The target was an AIM24 family protein from Actinomycetes.

Target sequence: MDLNLRGQSVTRVCFDATLTFLTSEDYEVRVETDASIQVPGGDLVLFGPESPGAAAVQLVSLVHDAVASAEVGSAGDLLISFESGAELAVAPNSDYEAWGLVGPSGSRVVCMPGGEIARWSEQ

Starting nanobody sequence: EVQLVESGGGLVQPGGSLTLSCAASGFTFSDYVMAWYRQAPGKKRELVAYIWTSGSTNYMKSVKGRFTISRDNAKNSVYLQMNSLRAEDTAVYYCAALSVKLEPPYWGQGTLVTVSS

Predicted complex (target, then binder):
């Protein structure tokens, strides 16, 4: 499944109860479970929503980076590749929603507990 | 006394197959993301594949479709099935246990894979 974020830039990275990215087209990507980030030339870094600090430098480096692809795997895992070569991956969670996407027009895509994808209307 | 012990490396011809195994002890295996890394002579160690506690998998581009990572939590083991091997896959392969907490990874000693005619 393609989330159609190609070409959008990350405009804000927010650390609160969850990790949130805002894009240049006003999409919001929410990361609510354990995830990984790898920037070009760097090591893979794992992080959780309760402890994003291990990946803070890598996550901040995504500001102004452009999305090259944003895809959902058959297990409900999220993979975002950036034009810099950085990659962000979010695994499904059996107990909680793992990630979500909210569009500016109110469309929603949510990775449900267990990896099933729920979608709400977009126009 | 954490131990990660890799096995299954060897000499194989291009196009051949090899299965690497990594047996883990001294930590709660089911709580860790397990990974395979490799280091070719004169190059930096690079990630090959990793498998989440949920069973979700990720691969570097050059091995996707040829390599399969799997885990067996009952046996505290992680595996790498390598098919369609190429000369550029020649490296020492390392098993690693990764945590989302601020802890250093656990590393194995490595097993050598040589792909040559």
């Amino acid at each position: 499944m393609d989330l159609n974020l190609r070409g959008q830039s990350v405009t804000r990275v927010c650390f609160d109860a969850t990790l949130t990215f805002l894009t240049s087209e006003d999409y919001e990507v929410r990361v609510e479970t354990d995830a990984s980030i790898q920037v070009p030339g760097g090591d893979l870094v794992l992080f959780g929503p309760e402890s994003p600090g291990a990946a803070a430098v890598q996550l901040v480096s995504l500001v102004h980076d452009a999305v090259a692809s944003a895809e959902v795997g058959s297990a409900g895992d999220l993979l975002i590749s950036f034009e810099s070569g950085a990659e962000l991956a979010v695994a499904p969670n059996s107990d909680y929603e793992a990630w979500g996407l909210v569009g500016p027009s109110g469309s929603r895509v949510v990775c449900m507990p267990g990896g099933e994808i729920a979608r709400w209307s977009e126009q | 006394e954490v131990q990660l012990v890799e096995s299954g490396g060897g000499l194989v011809q291009p196009g051949g197959s090899l299965t690497l195994s990594c047996a883990a002890s001294g930590f709660t295996f089911s709580d860790y993301v397990m990974a395979w890394y490799r280091q070719a002579p004169g190059k930096k160690r690079e990630l090959v594949a990793y498998i989440w506690t949920s069973g979700s998998t990720n691969y570097m581009k050059s091995v996707k479709g040829r390599f399969t990572i799997s885990r067996d939590n009952a046996k505290n083991s992680v595996y790498l099935q390598m098919n369609s091997l190429r000369a550029e896959d020649t490296a020492v392969y390392y098993c690693a246990a990764l945590s989302v907490k601020l802890e250093p990874p656990y590393w194995g000693q490595g097993t050598l894979v040589t792909v040559s005619s």

All structures and outcomes here were computed rather than measured, with each variant judged by a score of its predicted interface.

The first mutation, W52L, replaced Trp52 in the binder's CDR2 (numbering is sequential along each chain), which lay against target residues Asp34, Ala35, Ser36, Leu46 and Ala91. The variant ranked far lower than its parent, the starting design. It had no reliable predicted binding pose, which suggested that leucine was too small to replace the broad indole ring.

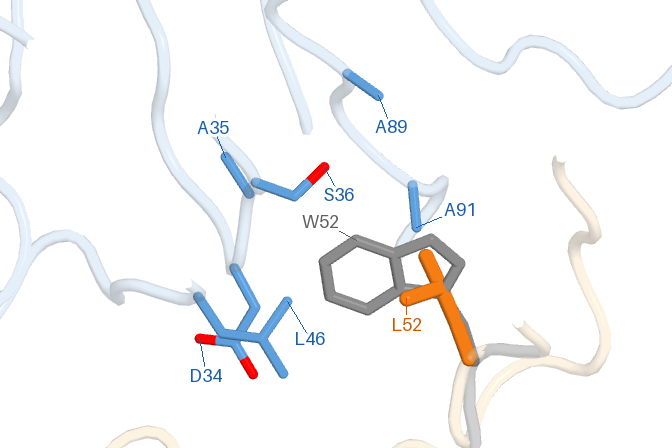
W52L is laid onto the parent's pose near target Asp34, Ala35, Ser36, Leu46 and Ala91, with the old side chain gray, the new one orange and target residues blue. Only one of the repeated predictions is pictured each time, with dashes for its possible hydrogen bonds; some don't hold up in repeat predictions, and the text doesn't count them.

Y50E changed another CDR2 residue, Tyr50, which hydrogen-bonded to target Ser36 and rested against both that serine and target Leu44. The calculation strongly disfavored this variant and could not place it with confidence. Glutamate probably failed to supply the ring's packing while bringing a charge close to a nonpolar leucine.

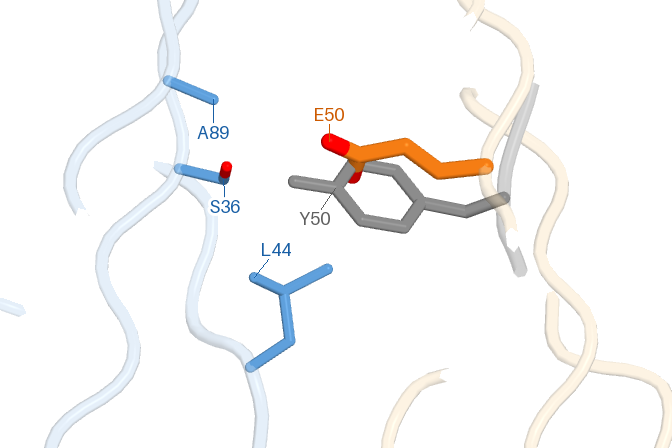
Y50E is shown with target Ser36, Leu44 and Ala89.

W52Y put a different aromatic residue where Trp52 spanned the target surface from Asp34 to Ala91. It came out far behind in the prediction, with no dependable pose. Aromatic character alone was apparently insufficient at this position.

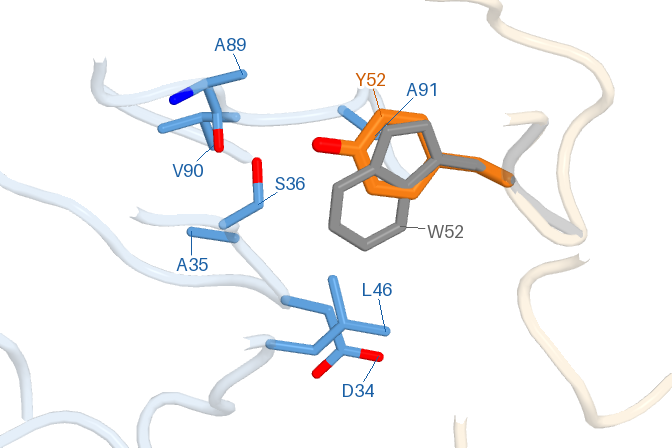
W52Y is laid onto the parent's pose beside target Asp34, Ala35, Ser36, Leu46 and Ala91.

In CDR1, V33K replaced a valine that touched target Leu46. The variant was far inferior by the score, and its position on the target was uncertain. A long, charged lysine was likely a poor match for a site where a compact hydrophobic side chain had met a leucine.

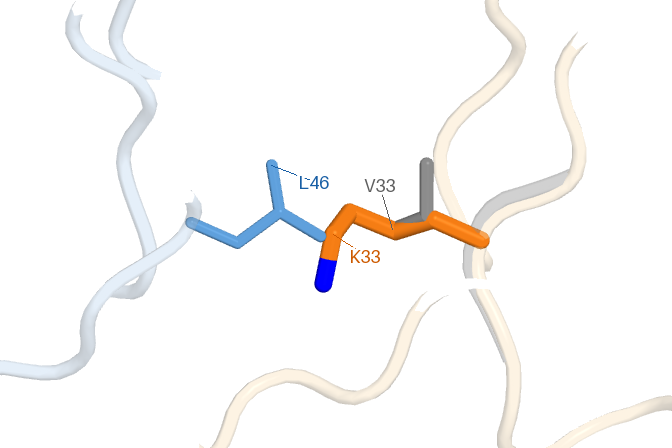
V33K appears next to target Leu46.

L98F enlarged Leu98 in CDR3, another neighbor of target Leu46. The variant ranked about level with the parent and was not kept. Phe98 still touched Leu46, while in the binder's framework Tyr37 gained a hydrogen bond to the backbone of target Leu44 and Arg45 formed a salt bridge with target Asp43. The ring seemed to be tolerated, but the added contacts brought no clear benefit.

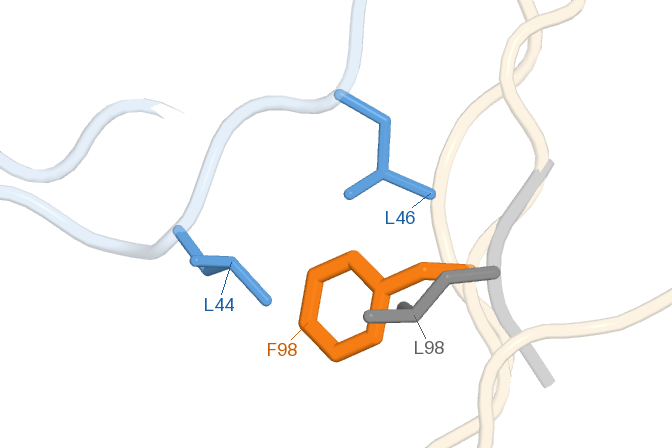
L98F is shown with target Leu44 and Leu46.

S56I altered Ser56 in CDR2, which only grazed target Ala75, Ala91 and Pro92. The score was essentially unchanged, so the parent stayed. Isoleucine settled against target Ala75, Asp77 and Pro92, and any gain from this packing may have been offset by the cost of fitting a larger side chain.

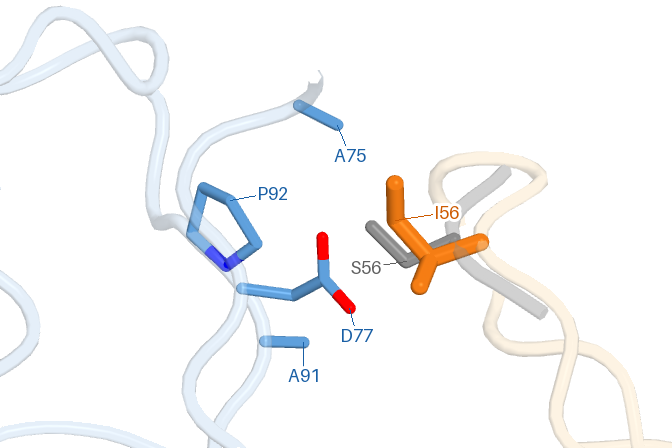
S56I is drawn among target Ala75, Asp77, Ala91 and Pro92.

S56V replaced the same loosely engaged serine with valine. This variant was favored by the calculation and became the parent. Val56 rested against target Asp77, and binder Lys44 gained a hydrogen bond to the backbone of target Gly41. One carbon smaller than isoleucine, valine may have added packing with less crowding, although the distant hydrogen bond could also have contributed.

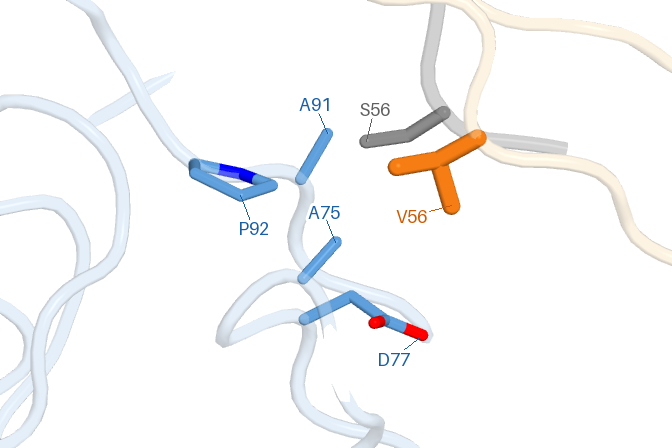
S56V is drawn among target Ala75, Asp77, Ala91 and Pro92.

On the parent carrying Val56, Y50F removed the hydroxyl from Tyr50, the hydrogen-bond partner of target Ser36. The variant ranked lower. Phe50 kept its contact with target Leu44 but lost both the bond and the packing with Ser36, and the bond from binder Lys44 to target Gly41 also disappeared. The hydroxyl therefore appeared to matter, while the milder loss than with glutamate suggested that the ring was useful too.

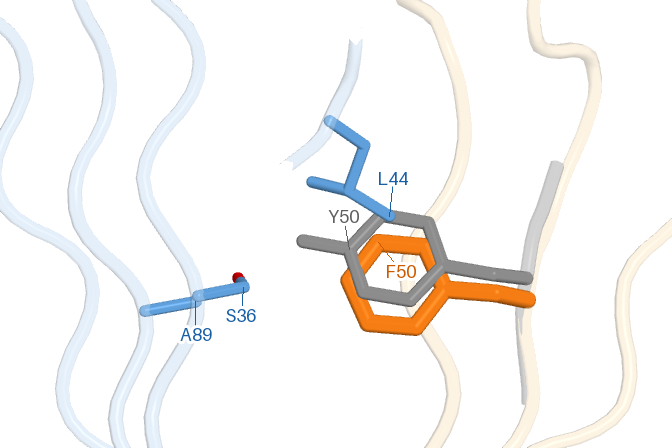
Y50F appears with target Ser36, Leu44 and Ala89.

W52F substituted a phenyl ring for the indole that covered target Asp34, Ala35, Ser36, Leu46 and Ala91. The result was inferior by the score. Phe52 touched target Ala35, Ala89 and Ala91 but no longer reached Asp34, Ser36 or Leu46. A smaller nonpolar ring could apparently occupy the alanine-rich part of the site without spanning the rest.

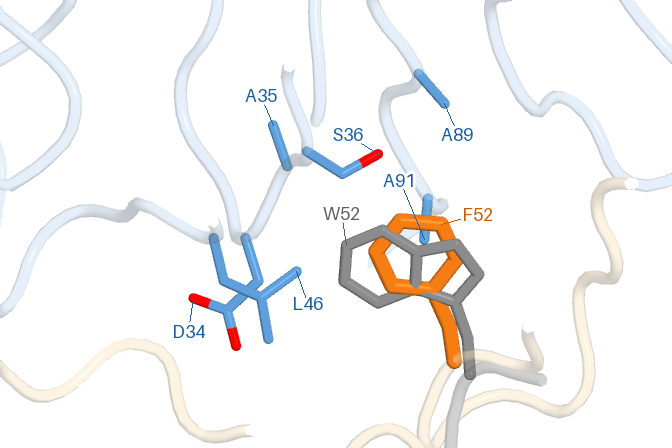
W52F is shown against target Asp34, Ala35, Ser36, Leu46, Ala89 and Ala91.

W52Y was then made in the Val56 background, where Trp52 covered the same patch. As before, it ranked far lower and yielded no trustworthy pose. Because phenylalanine had retained a pose, the tyrosine hydroxyl was a plausible liability, perhaps because it lacked a polar partner among the target's alanines.

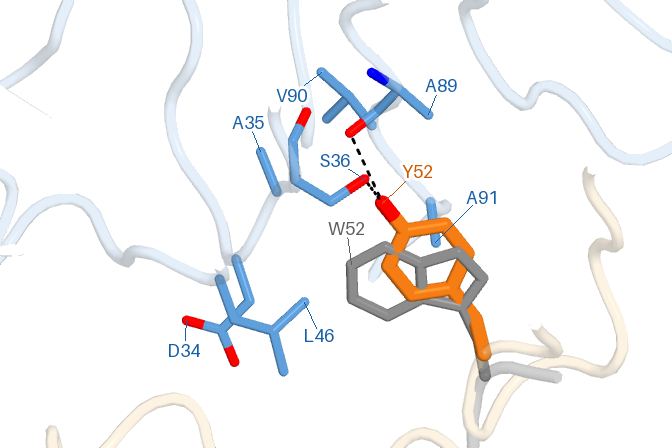
W52Y is shown against target Asp34, Ala35, Ser36, Leu46, Ala89 and Ala91.

W52M exchanged the tryptophan on that patch for a flexible, nonpolar methionine. The variant was heavily disfavored by the calculation, which did not settle on a binding arrangement. Together with the leucine, phenylalanine and tyrosine variants, this implied that the site called for a large, flat and mostly nonpolar surface.

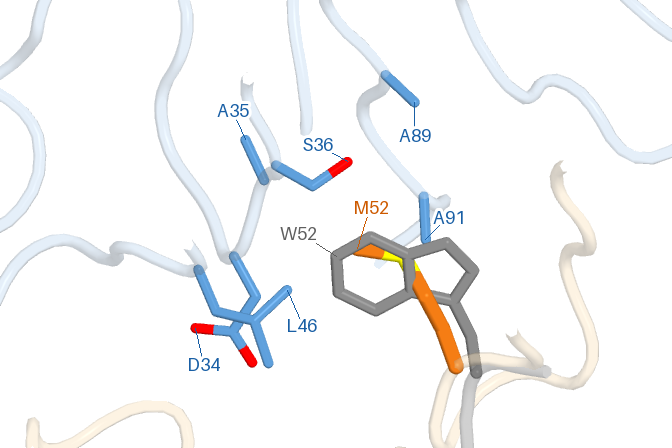
W52M appears with target Asp34, Ala35, Ser36, Leu46, Ala89 and Ala91.

V56R placed arginine where binder Val56 touched target Asp77. It came out far behind the parent in the prediction. No reliable pose emerged, so there was no evidence for the salt bridge that the opposite charges might suggest. Arginine was probably too long for a site that had accommodated serine, valine and isoleucine.

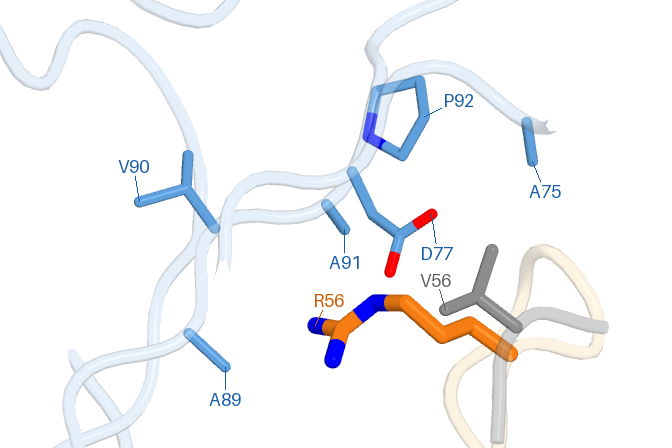
V56R is drawn near target Ala75, Asp77, Ala91 and Pro92.

In CDR3, V100I lengthened Val100, which lay against target Asp34, Leu46 and Phe47 and made a backbone hydrogen bond to target Ser51. The calculation disfavored the change. Ile100 kept the same packing partners but lost the hydrogen bond, so the extra carbon may have nudged the loop out of a close fit.

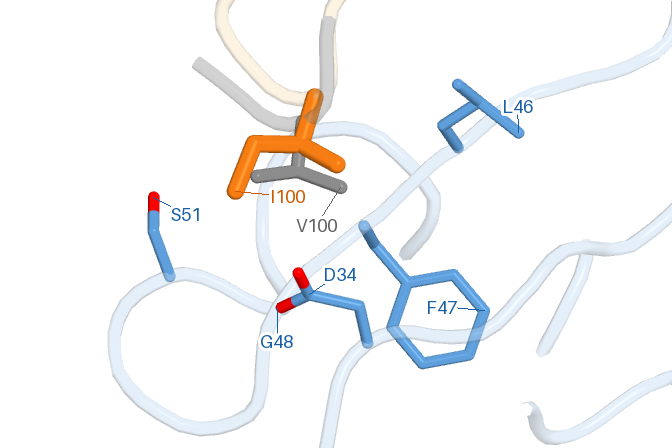
V100I is shown with target Asp34, Leu46, Phe47, Gly48 and Ser51.

Y50N put a small, neutral amide in place of the tyrosine that engaged target Ser36 and Leu44. By the score this variant was far inferior, and it could not be confidently positioned. Asparagine can form hydrogen bonds, but it presumably lacked both the reach and the packing surface of tyrosine.

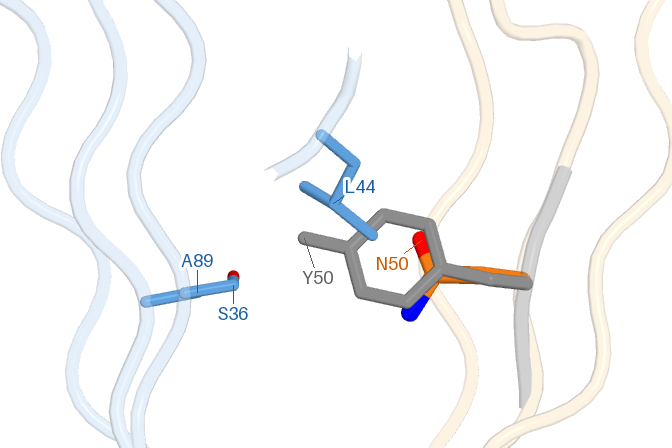
Y50N appears beside target Ser36, Leu44 and Ala89.

L98W introduced tryptophan where binder Leu98 met target Leu46. The variant ranked far below the parent, without a credible pose. Since phenylalanine had been tolerated in the starting design, the double ring likely exceeded the available space.

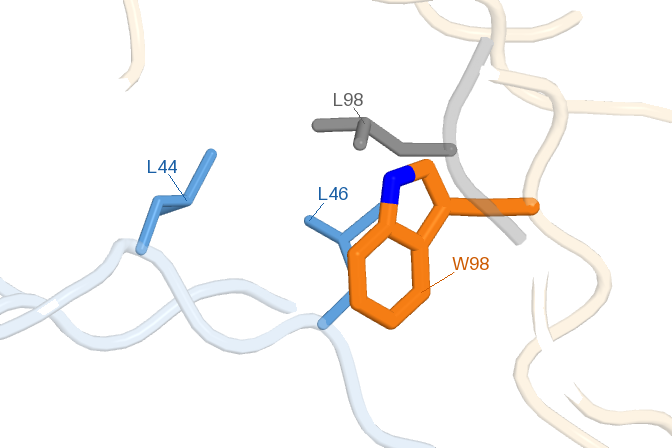
L98W is drawn with target Leu44 and Leu46.

P104E replaced Pro104, a CDR3 residue with no consistent target contact. It came out far ahead in the prediction and was carried forward with Val56. Glu104 had no stable contact with the target either. Elsewhere, binder Val100 lost its backbone hydrogen bond to target Ser51, and binder Leu102 no longer touched target Ala54. The contacts did not explain the gain, though removing proline's backbone constraint may have let the loop adopt a more suitable shape.

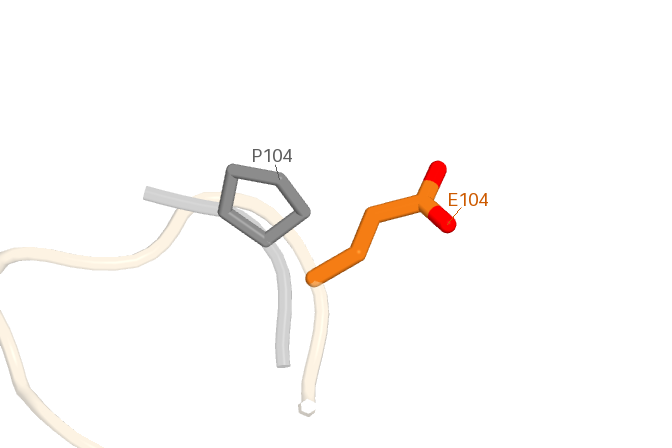
P104E is shown with no target residue near enough to be drawn.

On this new parent, L98H exchanged the leucine beside target Leu46 for histidine. The variant was superior by the score and became the parent in turn. His98 lay against target Leu44 and Leu46 and hydrogen-bonded to the Leu44 backbone. Binder Tyr37 also gained packing with target Asp43, as did binder Trp52 with target Ala89. The compact imidazole probably suited a site that offered both nonpolar side chains and an accessible backbone group.

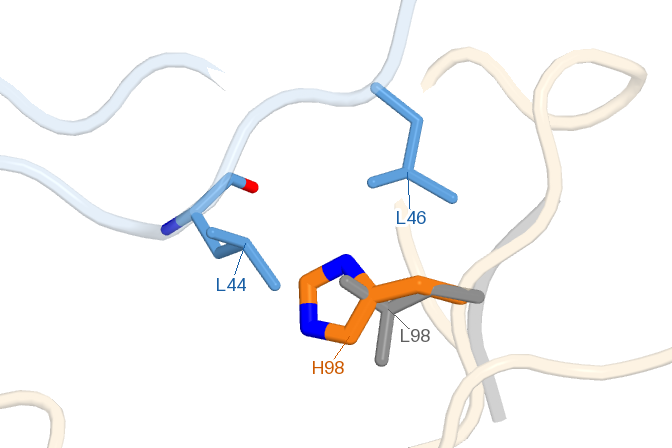
L98H is shown beside target Leu44 and Leu46.

H98F replaced that histidine, with its packing and its bond to the target backbone, by phenylalanine. The calculation strongly disfavored the variant. Phe98 still touched target Leu44 and Leu46 but could not form the hydrogen bond, which supported a role for histidine's polar nitrogens. Phenylalanine had matched leucine in the starting design, so the size of this loss may also have depended on the intervening mutations.

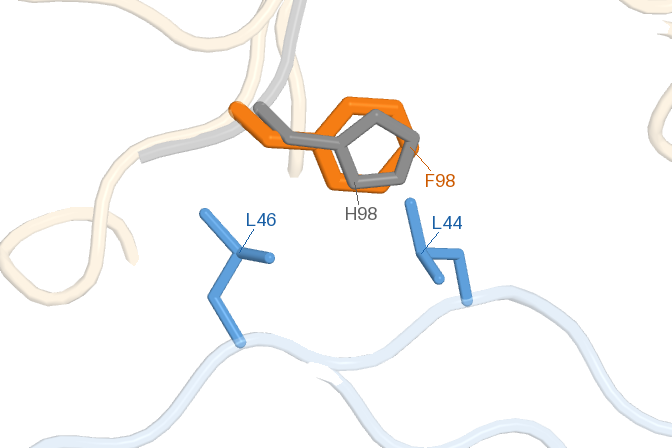
H98F is shown beside target Leu44 and Leu46.

The best design overall carried S56V, L98H and P104E. It ranked far higher than the starting design, and its interface was predicted with confidence.

Final nanobody sequence: EVQLVESGGGLVQPGGSLTLSCAASGFTFSDYVMAWYRQAPGKKRELVAYIWTSGVTNYMKSVKGRFTISRDNAKNSVYLQMNSLRAEDTAVYYCAAHSVKLEEPYWGQGTLVTVSS

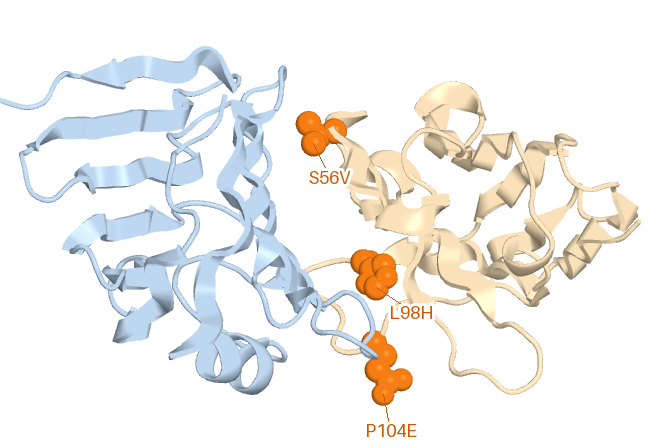
The whole final complex is shown with the target pale blue, the binder pale orange and the side chains that differ from the start as orange spheres.

Against this target, the predictions favored a binder with two particular aromatic residues in CDR2. Trp52 covered target Asp34, Ala35, Ser36, Ala89 and Ala91, and no replacement tried could match it. Tyr50 supplied both a ring for target Leu44 and a hydroxyl for target Ser36. Around them, compact valines were preferred: Val33 against target Leu46, Val56 against target Asp77, and Val100 against target Asp34, Leu46 and Phe47.

At binder position 98, the calculation favored histidine, a small ring able to pack and also to hydrogen-bond to the target backbone. At position 104 it preferred glutamate to proline, for reasons that direct contacts did not reveal. The binder's framework completed the modelled interface, with Tyr37 meeting target Asp43 and Leu44, Arg45 pairing with target Asp43, and Leu47 touching target Gln38 and Leu44, although these positions were never varied.

The changes to avoid in the binder, according to the predictions, were smaller side chains at 50 and 52, long positively charged ones at 33 and 56, added bulk at 100, and tryptophan or the loss of histidine's hydrogen bond at 98.